# Tuning a nanobody against a Defence against restriction A domain

The starting design is a 117-residue nanobody that lies along a strand and neighbouring loop of its target, a Defence against restriction A C-terminal domain-containing protein.

Target sequence: MRYRYWFALRPPMPGAVPKRNLENVTSFGKRTYRYEVNREVWGYADYSEPLTDKEVAEYELVKGGEVHD

Starting design: EVQLVESGGGLVQPGGSLTLSCAASGFFVRISEMAWYRQAPGKKRELVAYIEVDSPPFYMKSVKGRFTISRDNAKNSVYLQMNSLRAEDTAVYYCAADDDRGRPFYWGQGTLVTVSS

This is the structural model for those sequences.
């Protein structure tokens, strides 16, 4: 189980996300529309545990959802 | 003009080692945040490691302990030392930099690493 957060405002820059429990960072290379969040996004970061609301706000992420493989 | 040129990719056996280089121009590596991403066949481009100006390097779990990112400010270059290579490390490796706020990442052309017997 992974918790996905989207880069809507900023591209996925080095150091631009909380480091703990980080599983992956994926870049689309450009803004790309995603139905999951009904907006254009640069990519996403997945975590093994949910981020706090403070972390989401501080890093300007958009909360996505749970991702099952 | 910002340019990133990766080199050092090739064919290597499992358990082998390889050093990738990223020569930068148009900005100073010393004061920049730099990263390596990779794109395996059929997958999206994913972070491998990054190095910040004043913090220890950060490594994704899949490569921690095997890969080392470093920079050489005199040569304006960033390196990725890859040890204990595995088949799943097969990918095109991209150097990336962000030295401007609000702009997209700068990417190199990529260098192919193939890990196969």
């Amino acid at each position: 189980m992974r918790y996905r957060y989207w880069f809507a405002l900023r591209p996925p820059m080095p150091g631009a996300v909380p480091k703990r429990n980080l599983e992956n960072v994926t870049s689309f290379g450009k803004r790309t529309y995603r139905y999951e969040v009904n907006r254009e996004v640069w990519g996403y970061a997945d975590y093994s545990e949910p981020l706090t609301d403070k972390e989401v706000a501080e890093y300007e992420l958009v909360k996505g959802g749970e991702v099952h493989d | 003009e910002v340019q990133l040129v990766e080199s050092g990719g090739g064919l290597v056996q499992p358990g082998g080692s390889l050093t990738l280089s990223c020569a930068a121009s148009g900005f100073f590596v010393r004061i920049s945040e730099m990263a390596w991403y990779r794109q395996a066949p059929g997958k999206k481009r994913e972070l491998v490691a990054y190095i910040e100006v004043d913090s220890p390097p950060f490594y994704m779990k899949s490569v921690k302990g095997r890969f080392t990112i470093s920079r050489d400010n005199a040569k304006n270059s960033v390196y990725l030392q890859m040890n204990s290579l595995r088949a799943e490390d097969t990918a095109v490796y991209y150097c990336a930099a962000d030295d401007d706020r609000g702009r997209p990442f700068y990417w190199g052309q990529g260098t192919l690493v193939t890990v196969s017997s």

Numbering is sequential along each chain. Binder framework residues R45 and L47 form backbone hydrogen bonds with target S27 and V25. Binder E33, Y50, D98 and F105 surround target loop P12–G15, while binder F58 rests on target K19 and L22. Salt bridges join binder E52 and K61 to target K19 and E23, respectively.

All structures and outcomes here come from computation rather than measurement. Each candidate mutates the baseline, the best binder so far.

## 1. Positions 50 and 105

Would Y to S at position 50 and F to R at position 105 tighten or loosen the grip?

Prediction: Loosen it. The baseline stays. Its two rings cover target P12–G15 and K19, so lost packing is a plausible cause, though the candidate cannot be placed reliably.

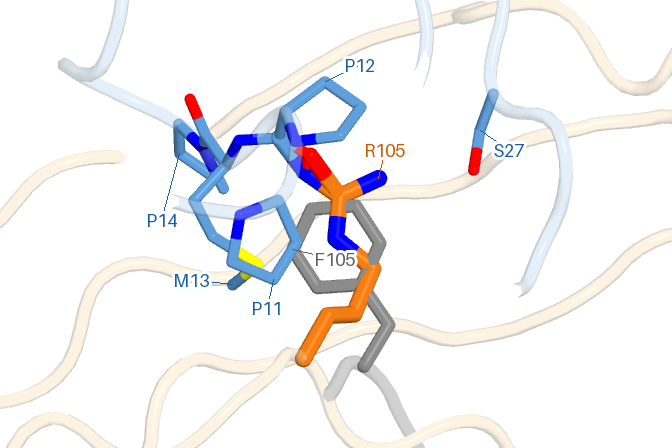
F to R at position 105 near target P12–P14, with the old side chain gray, the new orange and the target blue. Throughout, dashed lines are the polar contacts of just the one model drawn; the text counts only contacts that most of the models share.

## 2. Positions 33 and 35

Would E to D at position 33 and A to L at position 35 raise or lower binding?

Prediction: Lower it sharply. Binder E33 originally rests on target P14, which binder A35 grazes. The new arrangement is uncertain, but leucine may crowd that proline.

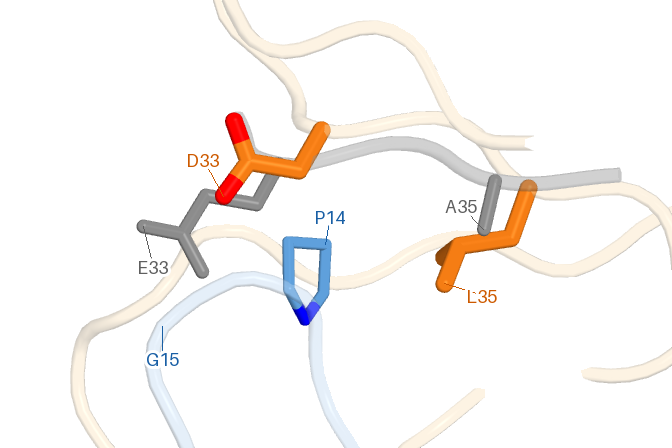
E to D at position 33 and A to L at 35, beside target P14 and G15.

## 3. Positions 50 and 58

Following Y to M at position 50 and F to L at position 58, how does binding compare with the baseline?

Prediction: It is weaker. Position 50 keeps target P14 but loses G15 and K19, while position 58 keeps target K19 but loses L22. Binder M60 also leaves target E23. The broader aromatic side chains probably cover this surface better.

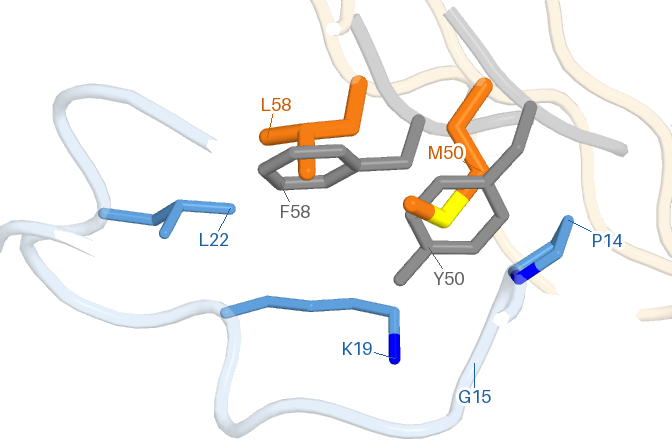
Y to M at position 50 and F to L at 58, beside target P14, K19 and L22.

## 4. Positions 34 and 35

Would M to V at position 34 and A to R at position 35 tighten or loosen the grip?

Prediction: Loosen it greatly. Both original residues only brush target P14, and no dependable pose emerges. As in candidate 2, position 35 may lack room for a large side chain.

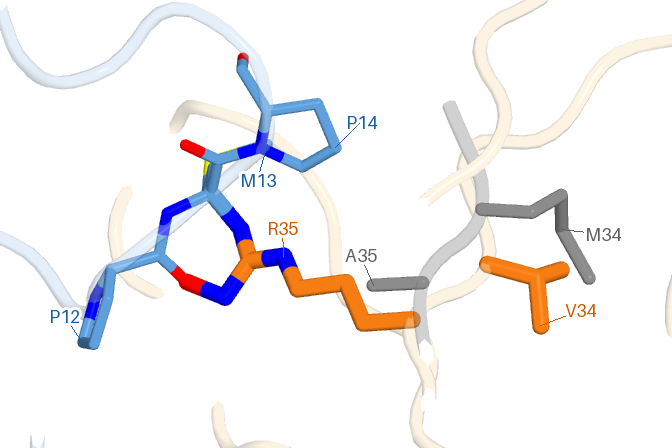
M to V at position 34 and A to R at 35, near target P12–P14.

## 5. Positions 98 and 105

Would D to I at position 98 and F to Y at position 105 raise or lower binding?

Prediction: Lower it substantially. In the baseline, D98 meets target M13 and F105 covers target P12–P14. The candidate's placement is unresolved, so contacts cannot explain the drop.

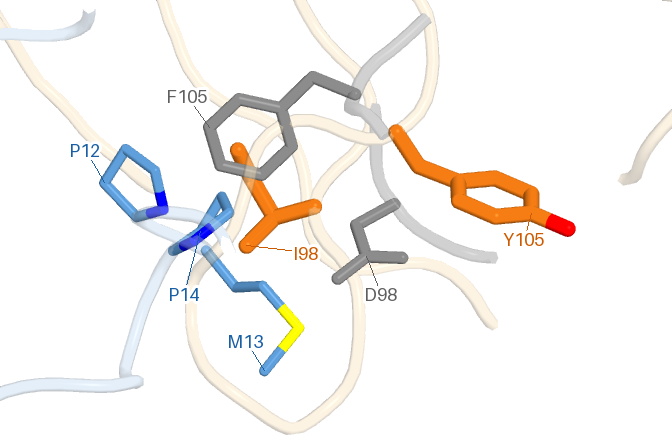
D to I at position 98 and F to Y at 105, overlaid on the baseline pose near target P12–P14.

## 6. Positions 33 and 50

After E to F at position 33 and Y to K at position 50, how does binding compare?

Prediction: It is far weaker. Both original residues lean on target P14. Phenylalanine might crowd the loop, or lysine repel target K19, but no trustworthy model confirms either idea.

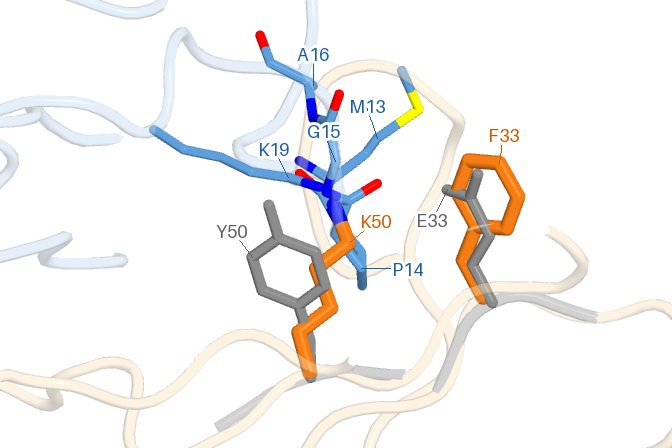
E to F at position 33 and Y to K at 50, overlaid on the baseline pose near target P14 and K19.

## 7. Positions 52 and 105

Would E to R at position 52 and F to M at position 105 tighten or loosen the grip?

Prediction: Loosen it. Target K19's salt-bridge partner becomes positive, and target P12–P14 loses an aromatic neighbour. Either could matter, although the resulting geometry is unclear.

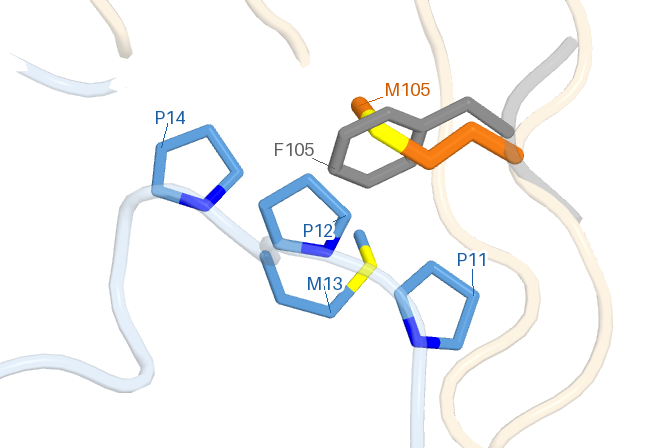
F to M at position 105, beside target P11–P14.

## 8. Positions 33 and 58

Would E to V at position 33 and F to Y at position 58 raise or lower binding?

Prediction: Lower it, most likely. Binder V33 loses target P14, and binder Y58 only skims target K19 and L22. Binder M60 leaves target E23 and N24. New packing between binder L47 and target P14 apparently cannot compensate.

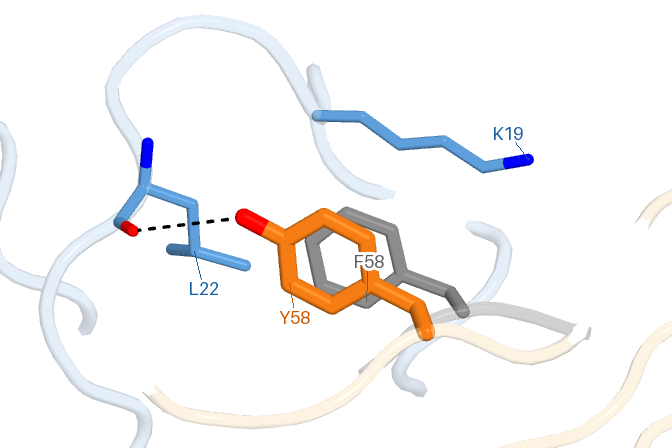
F to Y at position 58, beside target K19 and L22.

## 9. Positions 98 and 105

Following D to W at position 98 and F to D at position 105, how does binding compare?

Prediction: It is stronger, and this candidate becomes the baseline. Position 98 expands from target M13 to P12–P14, while position 105 shifts from that stretch to target P11. Binder E52 gains packing on target P14 and a hydrogen bond to target G15's backbone. Aromatic faces pack well against prolines, so tryptophan plausibly takes over phenylalanine's role.

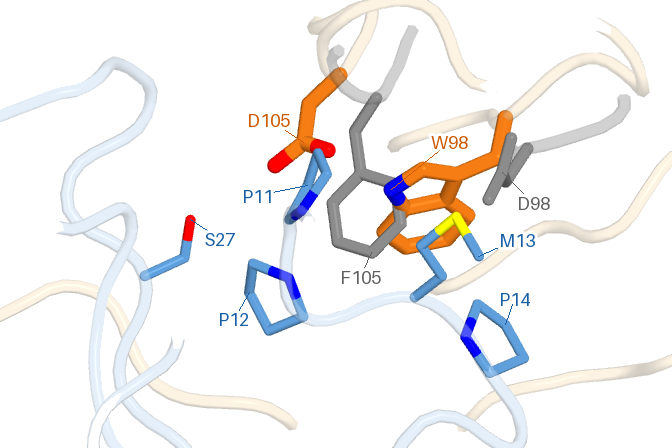
D to W at position 98 and F to D at 105, beside target P11–P14.

## 10. Positions 58 and 102

Would F to H at position 58 and G to T at position 102 tighten or loosen the grip?

Prediction: Loosen it greatly. The pose is uncertain. Polar histidine may replace phenylalanine poorly against target K19 and L22. Binder G102 has no persistent contact, but its flexibility could help shape CDR3.

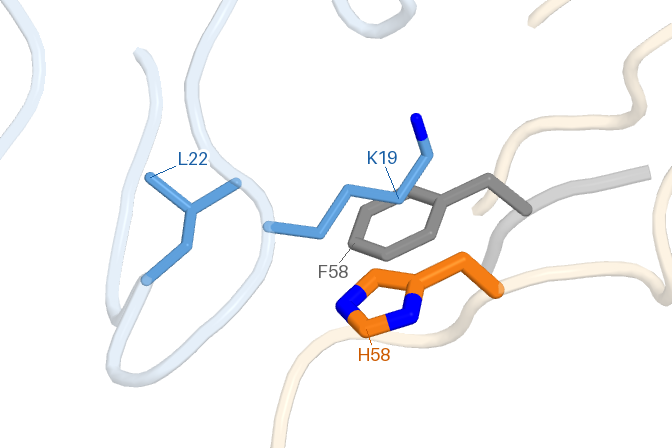
F to H at position 58, beside target K19 and L22.

## 11. Positions 58 and 105

Would F to L at position 58 and D to N at position 105 raise or lower binding?

Prediction: Lower it sharply. Position 58 loses target K19 and only grazes P14 and L22, while position 105 slackens against target P11. Binder E33 and E52 also lose contacts with the target loop, suggesting that the disturbance spreads.

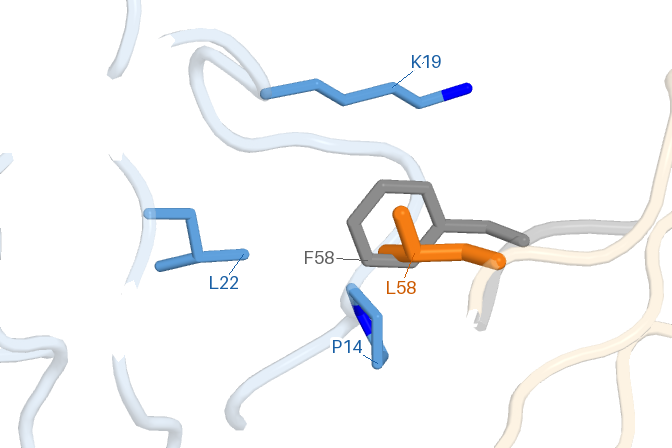
F to L at position 58, near target P14, K19 and L22.

## 12. Positions 31 and 58

After I to L at position 31 and F to L at position 58, how does binding compare?

Prediction: It is far weaker. Binder L58 loses target K19 and scarcely reaches L22. Although binder Y37 gains target V25, binder M60 leaves target E23 and N24, and binder E52 loses its hydrogen bond to target G15. Position 31 has no stable contact either way, making 58 the likelier cause.

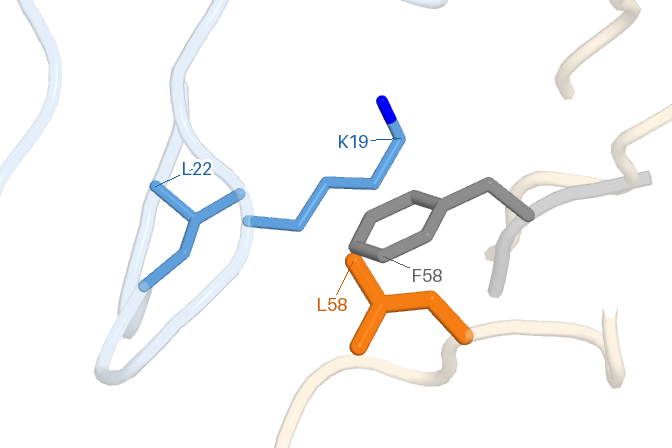
F to L at position 58, beside target K19 and L22.

## 13. Positions 103 and 104

Would R to L at position 103 and P to E at position 104 tighten or loosen the grip?

Prediction: Tighten it greatly, so both mutations carry forward. Position 103 goes from brushing target P11 to packing against R10, while position 104 trades target W42 for a light touch on P11. Binder E33, L47 and Y50 gain contacts along target M13–G15 as binder E52 loses its hold there. Removing a positive charge near target R10 may help, as may freeing the backbone from proline.

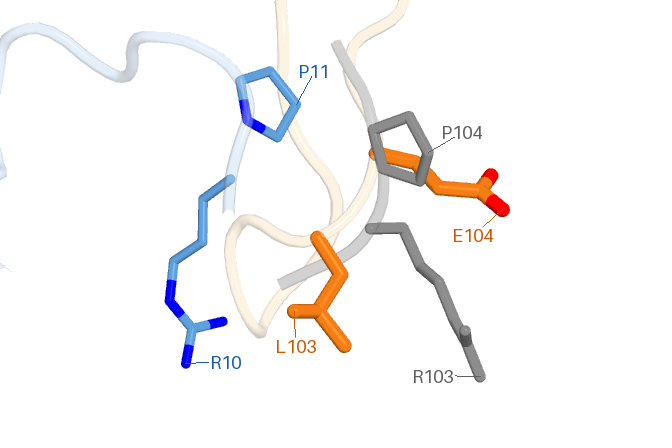
R to L at position 103 and P to E at 104 near target R10 and P11, with the old binder overlaid on the new pose.

## 14. Positions 52 and 103

Would E to N at position 52 and L to E at position 103 raise or lower binding?

Prediction: Raise it, giving a new baseline. Position 52, previously grazing target G15 and K19, now grazes only G15. Position 103 exchanges packing on target R10 for light contact with R10, P11 and W42. These contacts do not explain the gain, though glutamate may attract target R10.

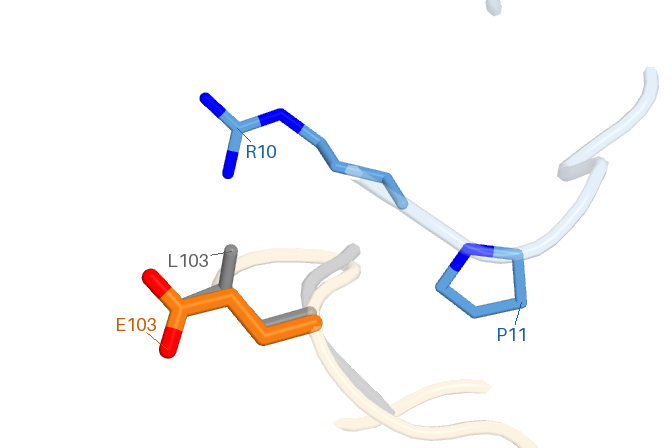
L to E at position 103, near target R10 and P11.

## 15. Positions 98 and 105

Following W to M at position 98 and D to K at position 105, how does binding compare?

Prediction: It is far weaker. In this baseline, W98 spans target P11–P14 and D105 meets target P11 and W42. The candidate finds no convincing placement, and either the lost ring or the reversed charge could be responsible.

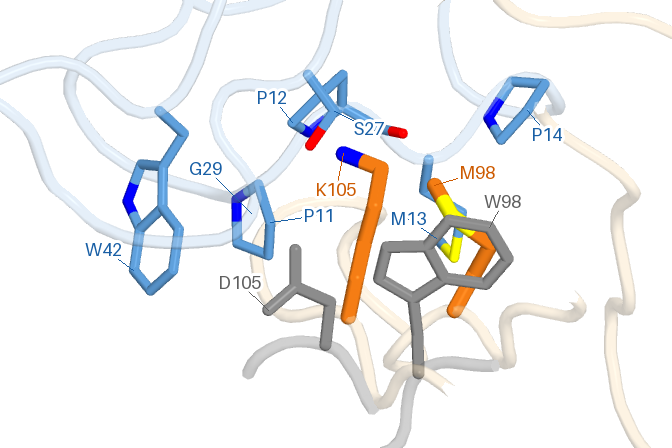
W to M at position 98 and D to K at 105, overlaid on the baseline pose near target P11–P14 and W42.

## 16. Positions 52 and 98

Would N to S at position 52 and W to L at position 98 tighten or loosen the grip?

Prediction: Loosen it greatly. The baseline stays. Binder L98 keeps target P11 and M13 but loses P12 and P14, and binder S52 no longer brushes target G15. Binder E33 and Y37 also shed contacts. Leucine seems too small to span the loop.

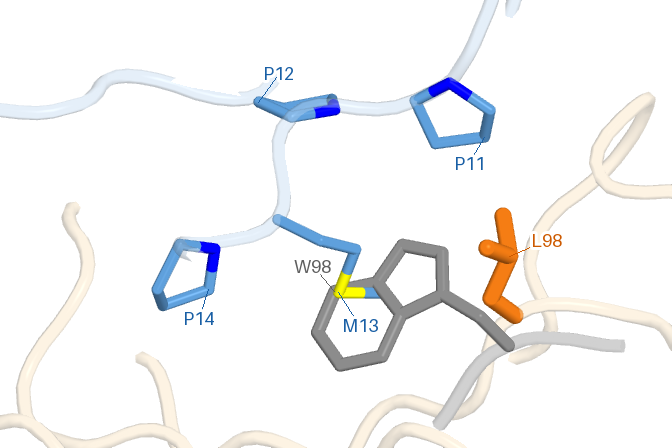
W to L at position 98, beside target P11–P14.

## What this target wants

The best design is candidate 14: EVQLVESGGGLVQPGGSLTLSCAASGFFVRISEMAWYRQAPGKKRELVAYINVDSPPFYMKSVKGRFTISRDNAKNSVYLQMNSLRAEDTAVYYCAAWDDRGEEDYWGQGTLVTVSS

It carries N52, W98, E103, E104 and D105, and is predicted to bind far better than the start.

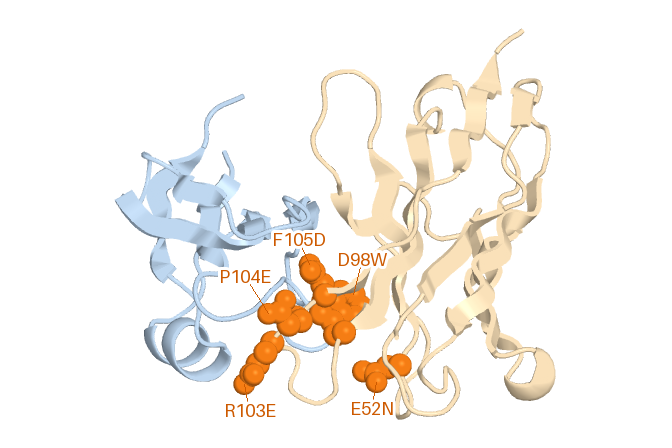
The final complex, with the target pale blue, the binder pale orange and mutated side chains as orange spheres.

The predictions favor aromatic coverage of the target's loops: binder W98 across target P11–P14, binder Y50 against target P14, G15 and K19, and binder F58 on target K19 and L22. Binder E33 supports this arrangement by hydrogen bonding to target G15's backbone.

The modelled framework supplies backbone pairing through binder R45 and L47, packing through Y37, K44, M60 and W107, and a salt bridge through K61. Alternatives at these positions are untested.

The predictions also favor an acidic binder stretch at 103–105, near target R10 and P11. They disfavor bulk at binder position 35, positive charge at 105, smaller aliphatic substitutes for W98, and the tested replacements of E33, Y50 and F58. Because every candidate pairs two mutations, each single-position preference remains an inference.